Side-chain changes in a minibinder against a bacterial morphogenetic protein

The binder covered a surface made of loops, short helical stretches and a little strand on its target, a bacterial morphogenetic protein. Prolines, aromatic rings and a methionine lay there among arginines and a lysine. All structures here were computed, and every effect on binding came from a calculation on the interface, not from an experiment.

Target sequence: MKERQLPFQPAMVRAVLRDIDPKNQTRRICKLEVRAGMSEPEWASLLRCCPYGQPGDRLWVREAWRTVAEADALPPRDLTPAHRIWYEADGLDQPGFGRYRPGMFMPRWASRILLEVTDVRVERLQDISEADAVAEGVEPVATHNRPGAIATHCGAYELLWEQINGPGSWDANPWVWVVSFKRLA

Starting binder, 63 residues: MKIEDYVEDPGEFREGLNYLRGELKKGKSKEEAEQIVEWLYEAFPKVPKKIIDELYQEALKEL

Backbone model:
């Protein structure tokens, strides 16, 4: 069993933590060459290279955070569990909060979310199903008052993908790692 | 060499650089900016420090 880090944006942290229909799947660009007609040994070799692990491995979530303002000068390495931690996903706005800290600087002890990988596969991005989009934890965007406005989870996921990965990233239709997981903590 | 060769998620690395740029625009001291550079070394240990240093110098020129 190995443990690796996994960054989530605040909205995806909220999706993992909600009580009803929590997020249990994430997609990340696969940089490895995927070819049509790959043999079973080639597929097995590709899947073993997943940077997010294998079923039974763990992922600790990195997310945007803050600590006390008095510690703003301290690097993450000099912070200890005695320092109070706030998470941007929680939406708190309190006096005395320190500076915003991106998730990439979060030490392991400050992470509150631990996931267990349950499945790994490789797919084309645009092959995402509506059920998979629900599993990604998106909510359909607000409907318009006009007839014919469609709010699907796949549509919401396309918007999220472009928000995270930039304009044109959906149309690129890359191969993606599809990592399924359950929350342990 | 390209950042893609050193990081699994180039978007995460780009976010780290954008954070550094944003702090510089807020008027953080050179010492504070260099602390963030040290955090980037730690967060991306496979990225050569020289590359991070060059990007930091480029960000300084943008001020």
């Amino acid at each position: 069993m190995k443990e690796r880090q996994l960054p989530f944006q605040p909205a995806m942290v909220r999706a993992v933590l909600r009580d009803i229909d929590p997020k249990n799947q994430t997609r990340r660009i696969c940089k490895l060459e995927v070819r049509a007609g790959m043999s079973e040994p080639e597929w097995a070799s590709l899947l073993r290279c997943c940077p997010y692990g294998q079923p039974g491995d763990r992922l600790w979530v990195r997310e945007a955070w803050r600590t006390v303002a008095e510690a703003d000068a301290l690097p993450p390495r000099d912070l200890t569990p005695a320092h109070r931690i706030w998470y941007e996903a929680d939406g708190l706005d309190q006096p005395g909060f320190g500076r915003y800290r991106p998730g990439m600087f979060m030490p392991r002890w400050a992470s509150r979310i631990l996931l267990e990988v349950t499945d790994v596969r490789v797919e084309r991005l645009q092959d995402i199903s509506e059920a998979d989009a629900v599993a990604e934890g998106v909510e359909p965007v607000a409907t318009h008052n006009r007839p014919g406005a469609i709010a699907t989870h796949c549509g919401a996921y396309e918007l999220l993908w472009e928000q995270i990965n930039g304009p044109g990233s959906w149309d690129a239709n890359p191969w993606v790692w599809v990592v399924s997981f359950k929350r342990l903590a | 060499m390209k950042i893609e060769d050193y990081v699994e998620d180039p978007g995460e690395f780009r976010e780290g650089l954008n954070y550094l740029r944003g702090e510089l625009k807020k008027g953080k001291s050179k010492e504070e900016a260099e602390q963030i550079v040290e955090w980037l070394y730690e967060a991306f240990p496979k990225v050569p420090k020289k590359i991070i240093d060059e990007l930091y110098q480029e960000a300084l020129k943008e001020l």

At the start, the binder's first two helices met around the target's M104 and F105, and the loop preceding them ran past the target's K31 and P51. Each variant was made from the best design so far, the incumbent, and compared with it.

1. The first change was I to A at position 36, in the binder's second helix, where isoleucine only grazed the target's F105. The variant was likely a poorer binder than the incumbent and was set aside. No reliable bound structure emerged. Alanine may have been too small to support the packing around the phenyl ring.

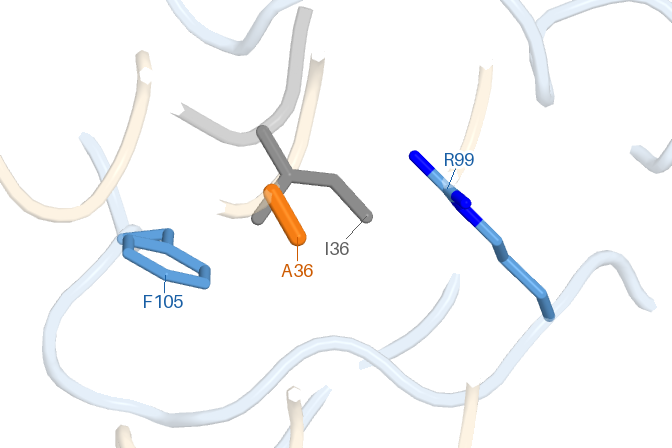
I to A at binder position 36 with the target's R99 and F105; in close-ups the old side chain is gray, the new one orange and target residues blue. Each close-up shows one of several predicted models, with close polar atoms joined by dashes; the discussion ignores those that don't recur across predictions.

2. In the same helix, Q to M at position 35 replaced a glutamine in faint contact with the target's A73 and R99. The change appeared to raise predicted affinity and was kept. Methionine packed against A73, and the binder's E32 gained a salt bridge to R99. A flexible nonpolar chain plausibly suited the alanine better than an amide had.

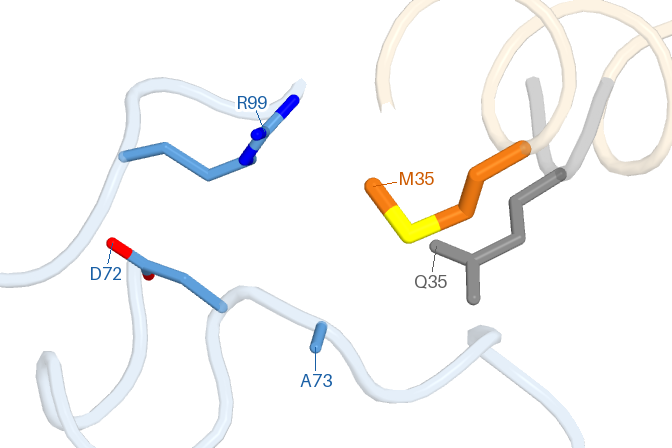
Q to M at binder position 35, with the target's D72, A73 and R99.

3. E to L at position 23, in the first helix, removed a glutamate that by then only brushed the target's R99. According to the model, this probably did not alter affinity, and the incumbent stayed. Leucine found no lasting contact, suggesting that this position contributed little with either side chain.

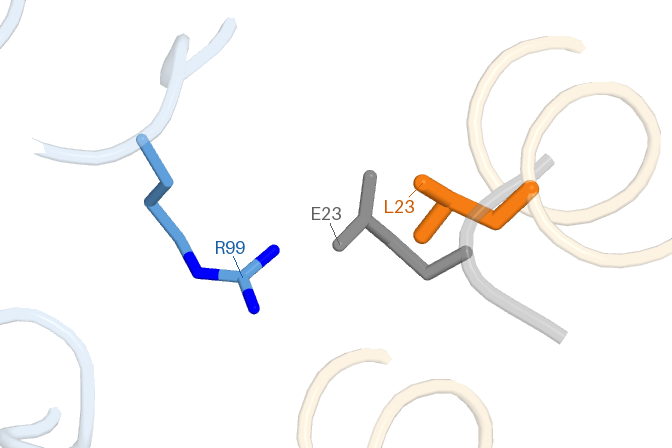
E to L at binder position 23, with the target's R99.

4. E to T at position 42, in the second helix, replaced a glutamate that lay against the target's R77 and formed a salt bridge with it. Affinity was expected to fall sharply, so the change was dropped. The model could not place this variant with confidence. Threonine, short and neutral, presumably could not stand in as the arginine's partner.

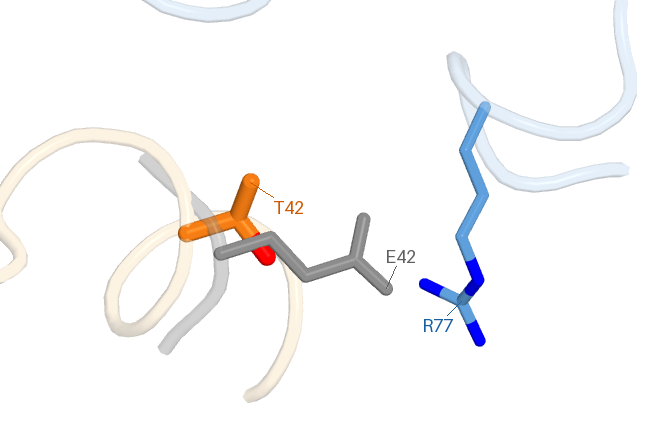
E to T at binder position 42, with the target's R77.

5. E to K at position 32 reversed the charge of a second-helix residue paired with the target's R99. Carrying lysine, the binder was predicted to bind worse than the incumbent, which was retained. The binding arrangement became uncertain, perhaps because attraction to the arginine had turned into repulsion.

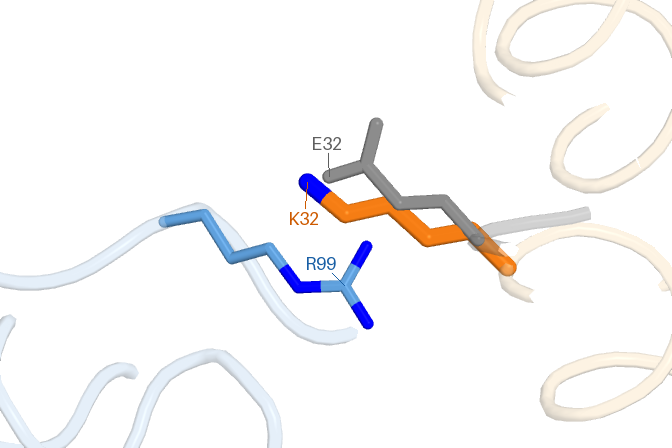
E to K at binder position 32, with the target's R99.

6. A to I at position 43 enlarged a second-helix residue that rested on the target's F105. The modelled association was disfavored relative to the incumbent, and alanine stayed. Isoleucine still touched F105, but the binder's E12 lost its packing on M104, and its Y19 lost both packing and a backbone hydrogen bond with the target's Y100. The added bulk may have pushed the first helix away.

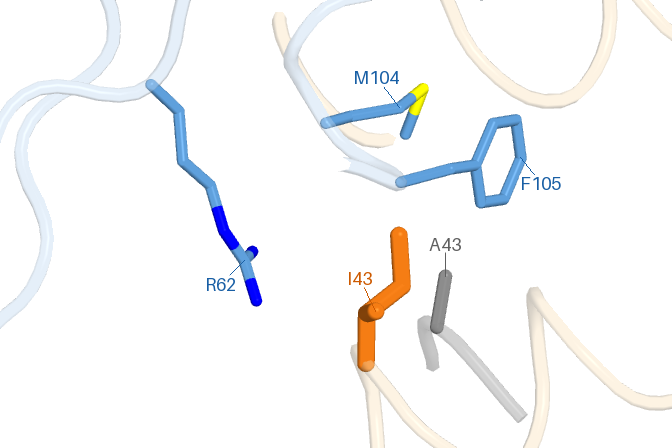
A to I at binder position 43, with the target's R62, M104 and F105.

7. W to L at position 39, in the second helix, replaced a tryptophan spread across the target's P75, P76, R99 and F105. The result was likely a better binder and became the incumbent. Leucine held on to P76 and F105, while the binder's M35 moved from A73 to P75. The binder also gave up the E32 salt bridge to R99 and the hydrogen bond from Y19 to the backbone of Y100. A compact nonpolar group may have fitted well enough to outweigh those losses.

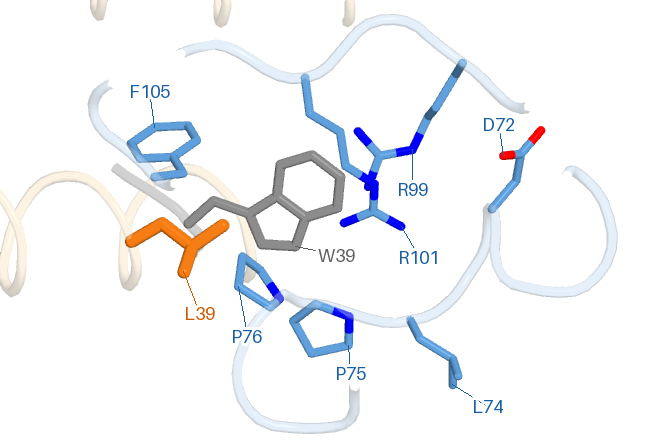
W to L at binder position 39, with the target's D72, L74, P75, P76, R99, R101 and F105.

8. Next came L to H at position 39, where leucine sat against the target's P76 and F105. It seemed to leave predicted affinity much lower, and leucine remained. No dependable complex was obtained. Histidine's polar nitrogens would probably have lacked partners between a proline and a phenylalanine.

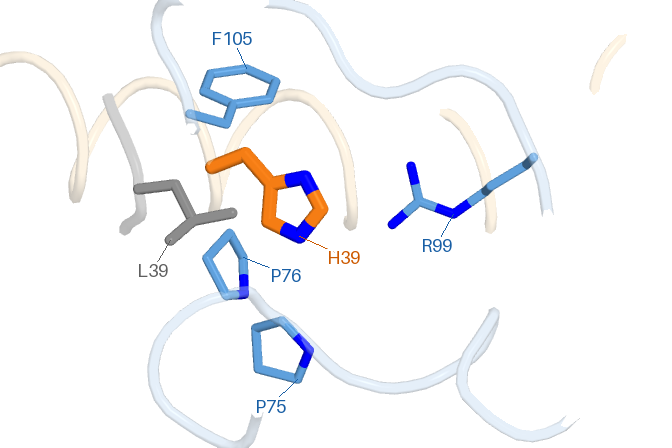
L to H at binder position 39, with the target's P75, P76, R99 and F105.

9. E to Y at position 8, in the binder's opening loop, replaced a glutamate that formed a salt bridge with the target's K31 and lay against P51. In the model, this probably lowered affinity a great deal, and it was not kept. Tyrosine still packed on P51, and a backbone hydrogen bond to K31 appeared, but the salt bridge was gone. The charge seems to have been what mattered.

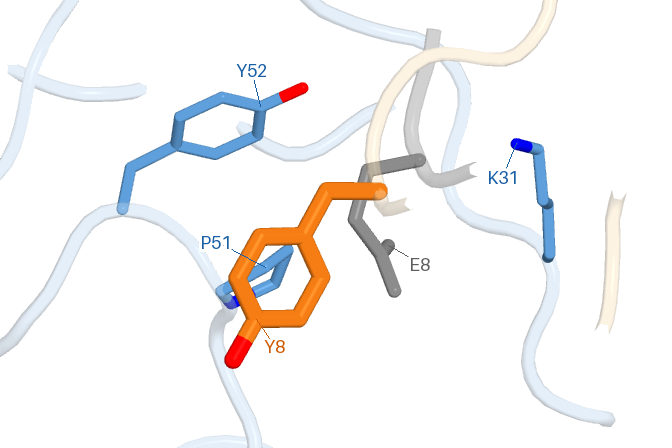
E to Y at binder position 8, with the target's K31, P51 and Y52.

10. A to M at position 43 put a long, flexible chain where alanine met the target's F105. Affinity was expected to drop steeply, and the variant was discarded. Its placement on the target was unresolved. Since both isoleucine and methionine fared worse than alanine, the likely problem was lack of room.

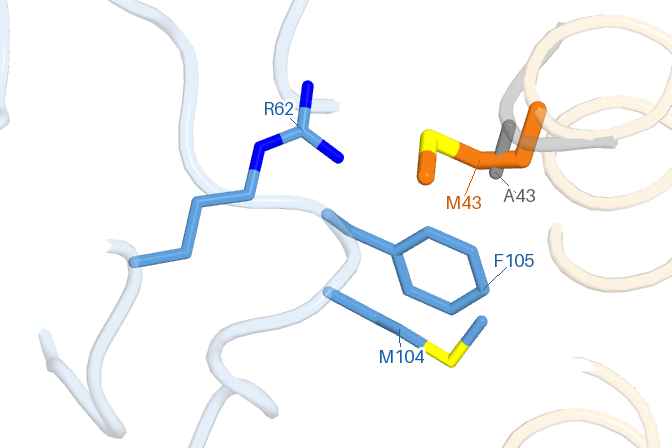
A to M at binder position 43, with the target's R62, M104 and F105.

11. E to W at position 8 again replaced the glutamate touching the target's K31 and P51. With tryptophan, the binder was predicted to bind far worse than the incumbent, so glutamate stayed. The model settled on no trustworthy arrangement. As with tyrosine, an aromatic ring apparently could not make up for the acid.

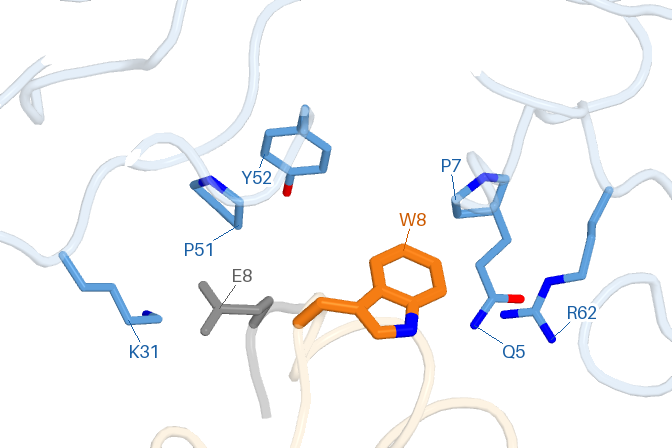
E to W at binder position 8, with the target's Q5, P7, K31, P51, Y52 and R62.

12. L to I at position 17 altered a first-helix residue with no persistent target contact. The computed association was favored over that of the incumbent, and the change was carried forward. Isoleucine stayed clear of the target too, so the contacts did not explain the gain.

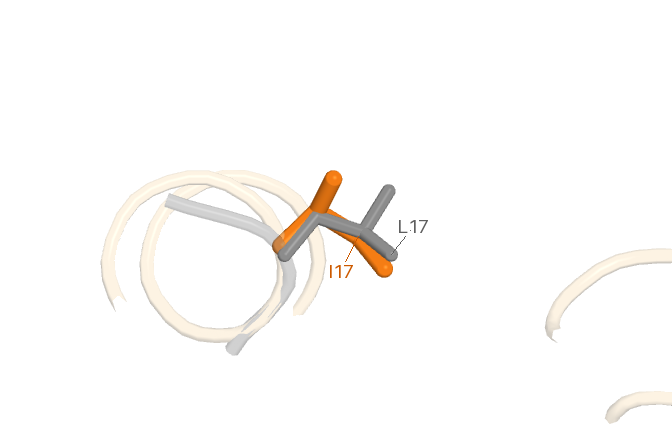
L to I at binder position 17, with no target residue close enough to draw.

13. E to R at position 42 reversed the charge of a glutamate that now only skimmed the target's R77. This was likely a much poorer binder than the incumbent and was rejected. The new arginine made no stable contact. Taken with the threonine variant, this suggested that negative charge near R77 helped even without a firm salt bridge.

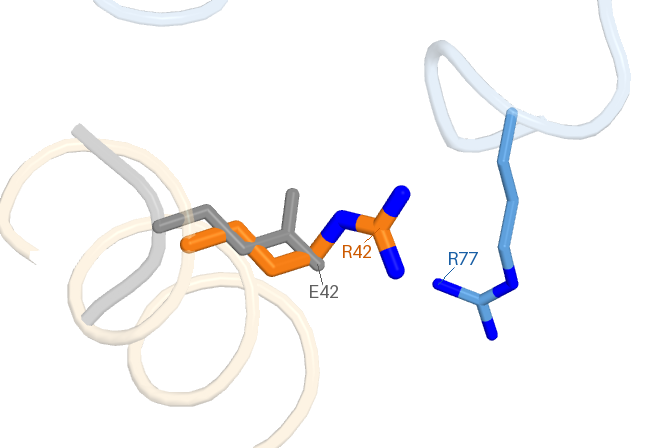
E to R at binder position 42, with the target's R77.

14. D to M at position 9, in the opening loop, replaced an aspartate in marginal contact with the target's P7 and R28. Predicted affinity appeared to end up far lower, and aspartate was retained. No convincing bound structure resulted. The acid may have attracted R28 or helped cap the start of the first helix, and methionine could do neither.

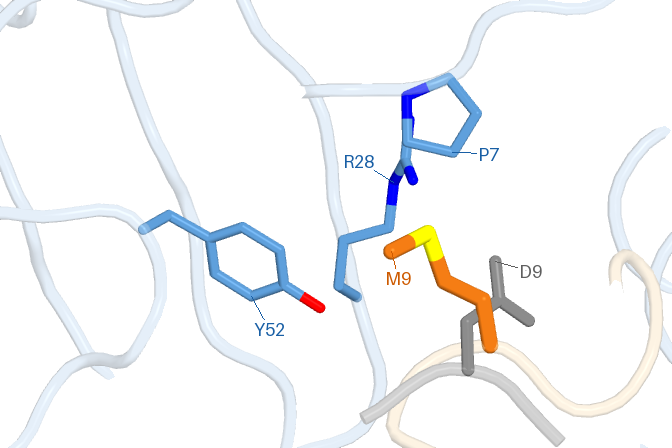
D to M at binder position 9, with the target's P7, R28 and Y52.

15. I to T at position 36 replaced an isoleucine that by this stage packed against the target's F105. By the model's account, affinity probably did not change, and the incumbent stood. Threonine kept the contact. It shares isoleucine's branching at the beta carbon, which may explain why it was tolerated when alanine, in an earlier design, was not.

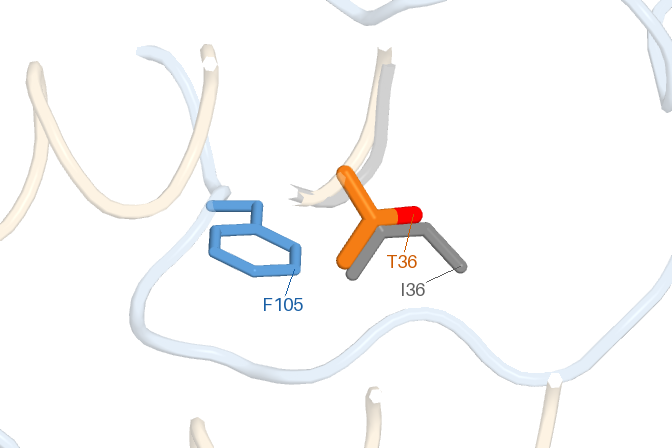
I to T at binder position 36, with the target's F105.

16. G to A at position 11 added a methyl group early in the first helix, where glycine had no regular target contact. Affinity was expected to increase, and the variant took over as incumbent. Alanine packed on the target's I164, and the binder's D9 gained a salt bridge to R28. Besides adding nonpolar contact, alanine may have steadied the helix, a shape it favors more than glycine does.

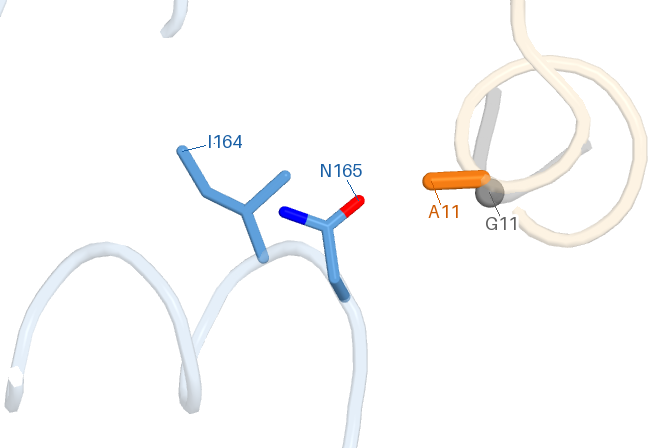
G to A at binder position 11, with the target's I164 and N165.

17. L to K at position 39 placed a charge where leucine met the target's P76 and F105. The lysine variant was predicted to bind far worse than the incumbent and was abandoned. It could not be positioned reliably. Like histidine, lysine probably paid a price for bringing a polar group into a nonpolar site.

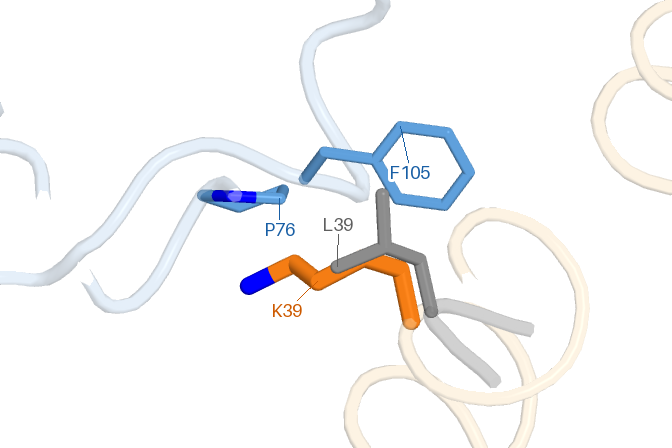
L to K at binder position 39, with the target's P76 and F105.

18. K to E at position 50 reversed a charge in the third helix, at a residue with no sustained target contact. The modelled association was on par with that of the incumbent, which was kept. Glutamate made no lasting contact either, as might be expected away from the interface.

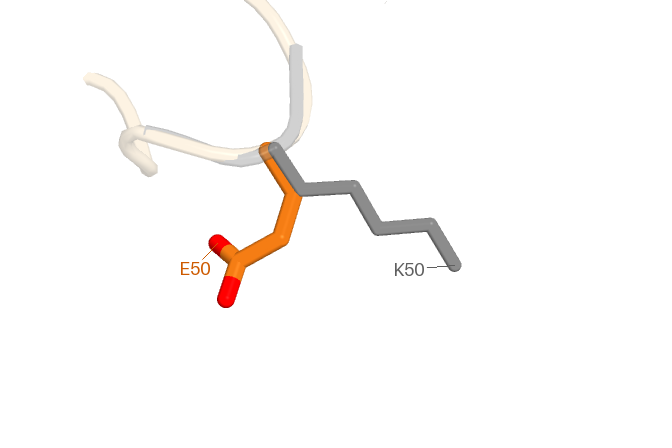
K to E at binder position 50, with no target residue close enough to draw.

The best design overall carried four changes: Q to M at position 35, W to L at position 39, L to I at position 17 and G to A at position 11. It was predicted to bind far better than the starting design, and its interface was modelled with confidence.

Final binder: MKIEDYVEDPAEFREGINYLRGELKKGKSKEEAEMIVELLYEAFPKVPKKIIDELYQEALKEL

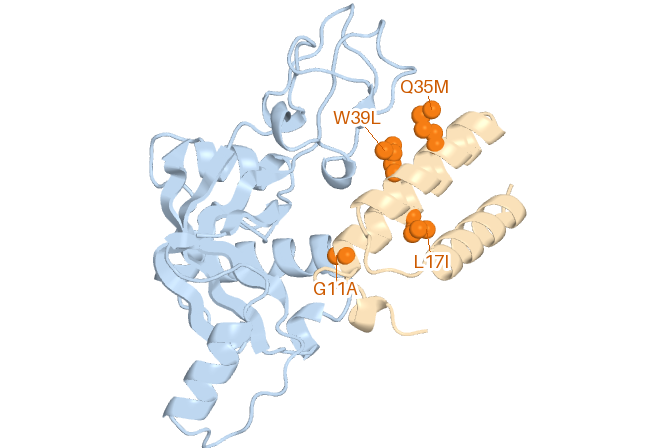
The whole final complex, with the target pale blue, the binder pale orange and the side chains that differ from the start as orange spheres.

For this target, the predictions favored well-fitted nonpolar packing around M104 and F105, bordered by acids. Leucine suited binder position 39, between the target's P76 and F105, better than tryptophan and far better than histidine or lysine. Position 43 favored alanine over larger chains, position 36 accepted isoleucine or threonine, and methionine at position 35 covered the target's P75. The binder's E12, E15, Y19, L40 and F44 completed this core, though none was varied. In the first helix, alanine at position 11 reached the target's I164, and isoleucine at position 17 was preferred for reasons that remained unclear.

At the border, the predictions favored keeping the binder's E8 by the target's K31, D9 by R28 and E42 near R77, although E38 made the salt bridge to R77 in the final model. Positions 23 and 50 were indifferent to the changes tried. The things to avoid were polar groups at position 39, bulk at position 43, alanine at position 36, a positive charge at position 32 near the target's R99, and loss of the acids at positions 8, 9 and 42.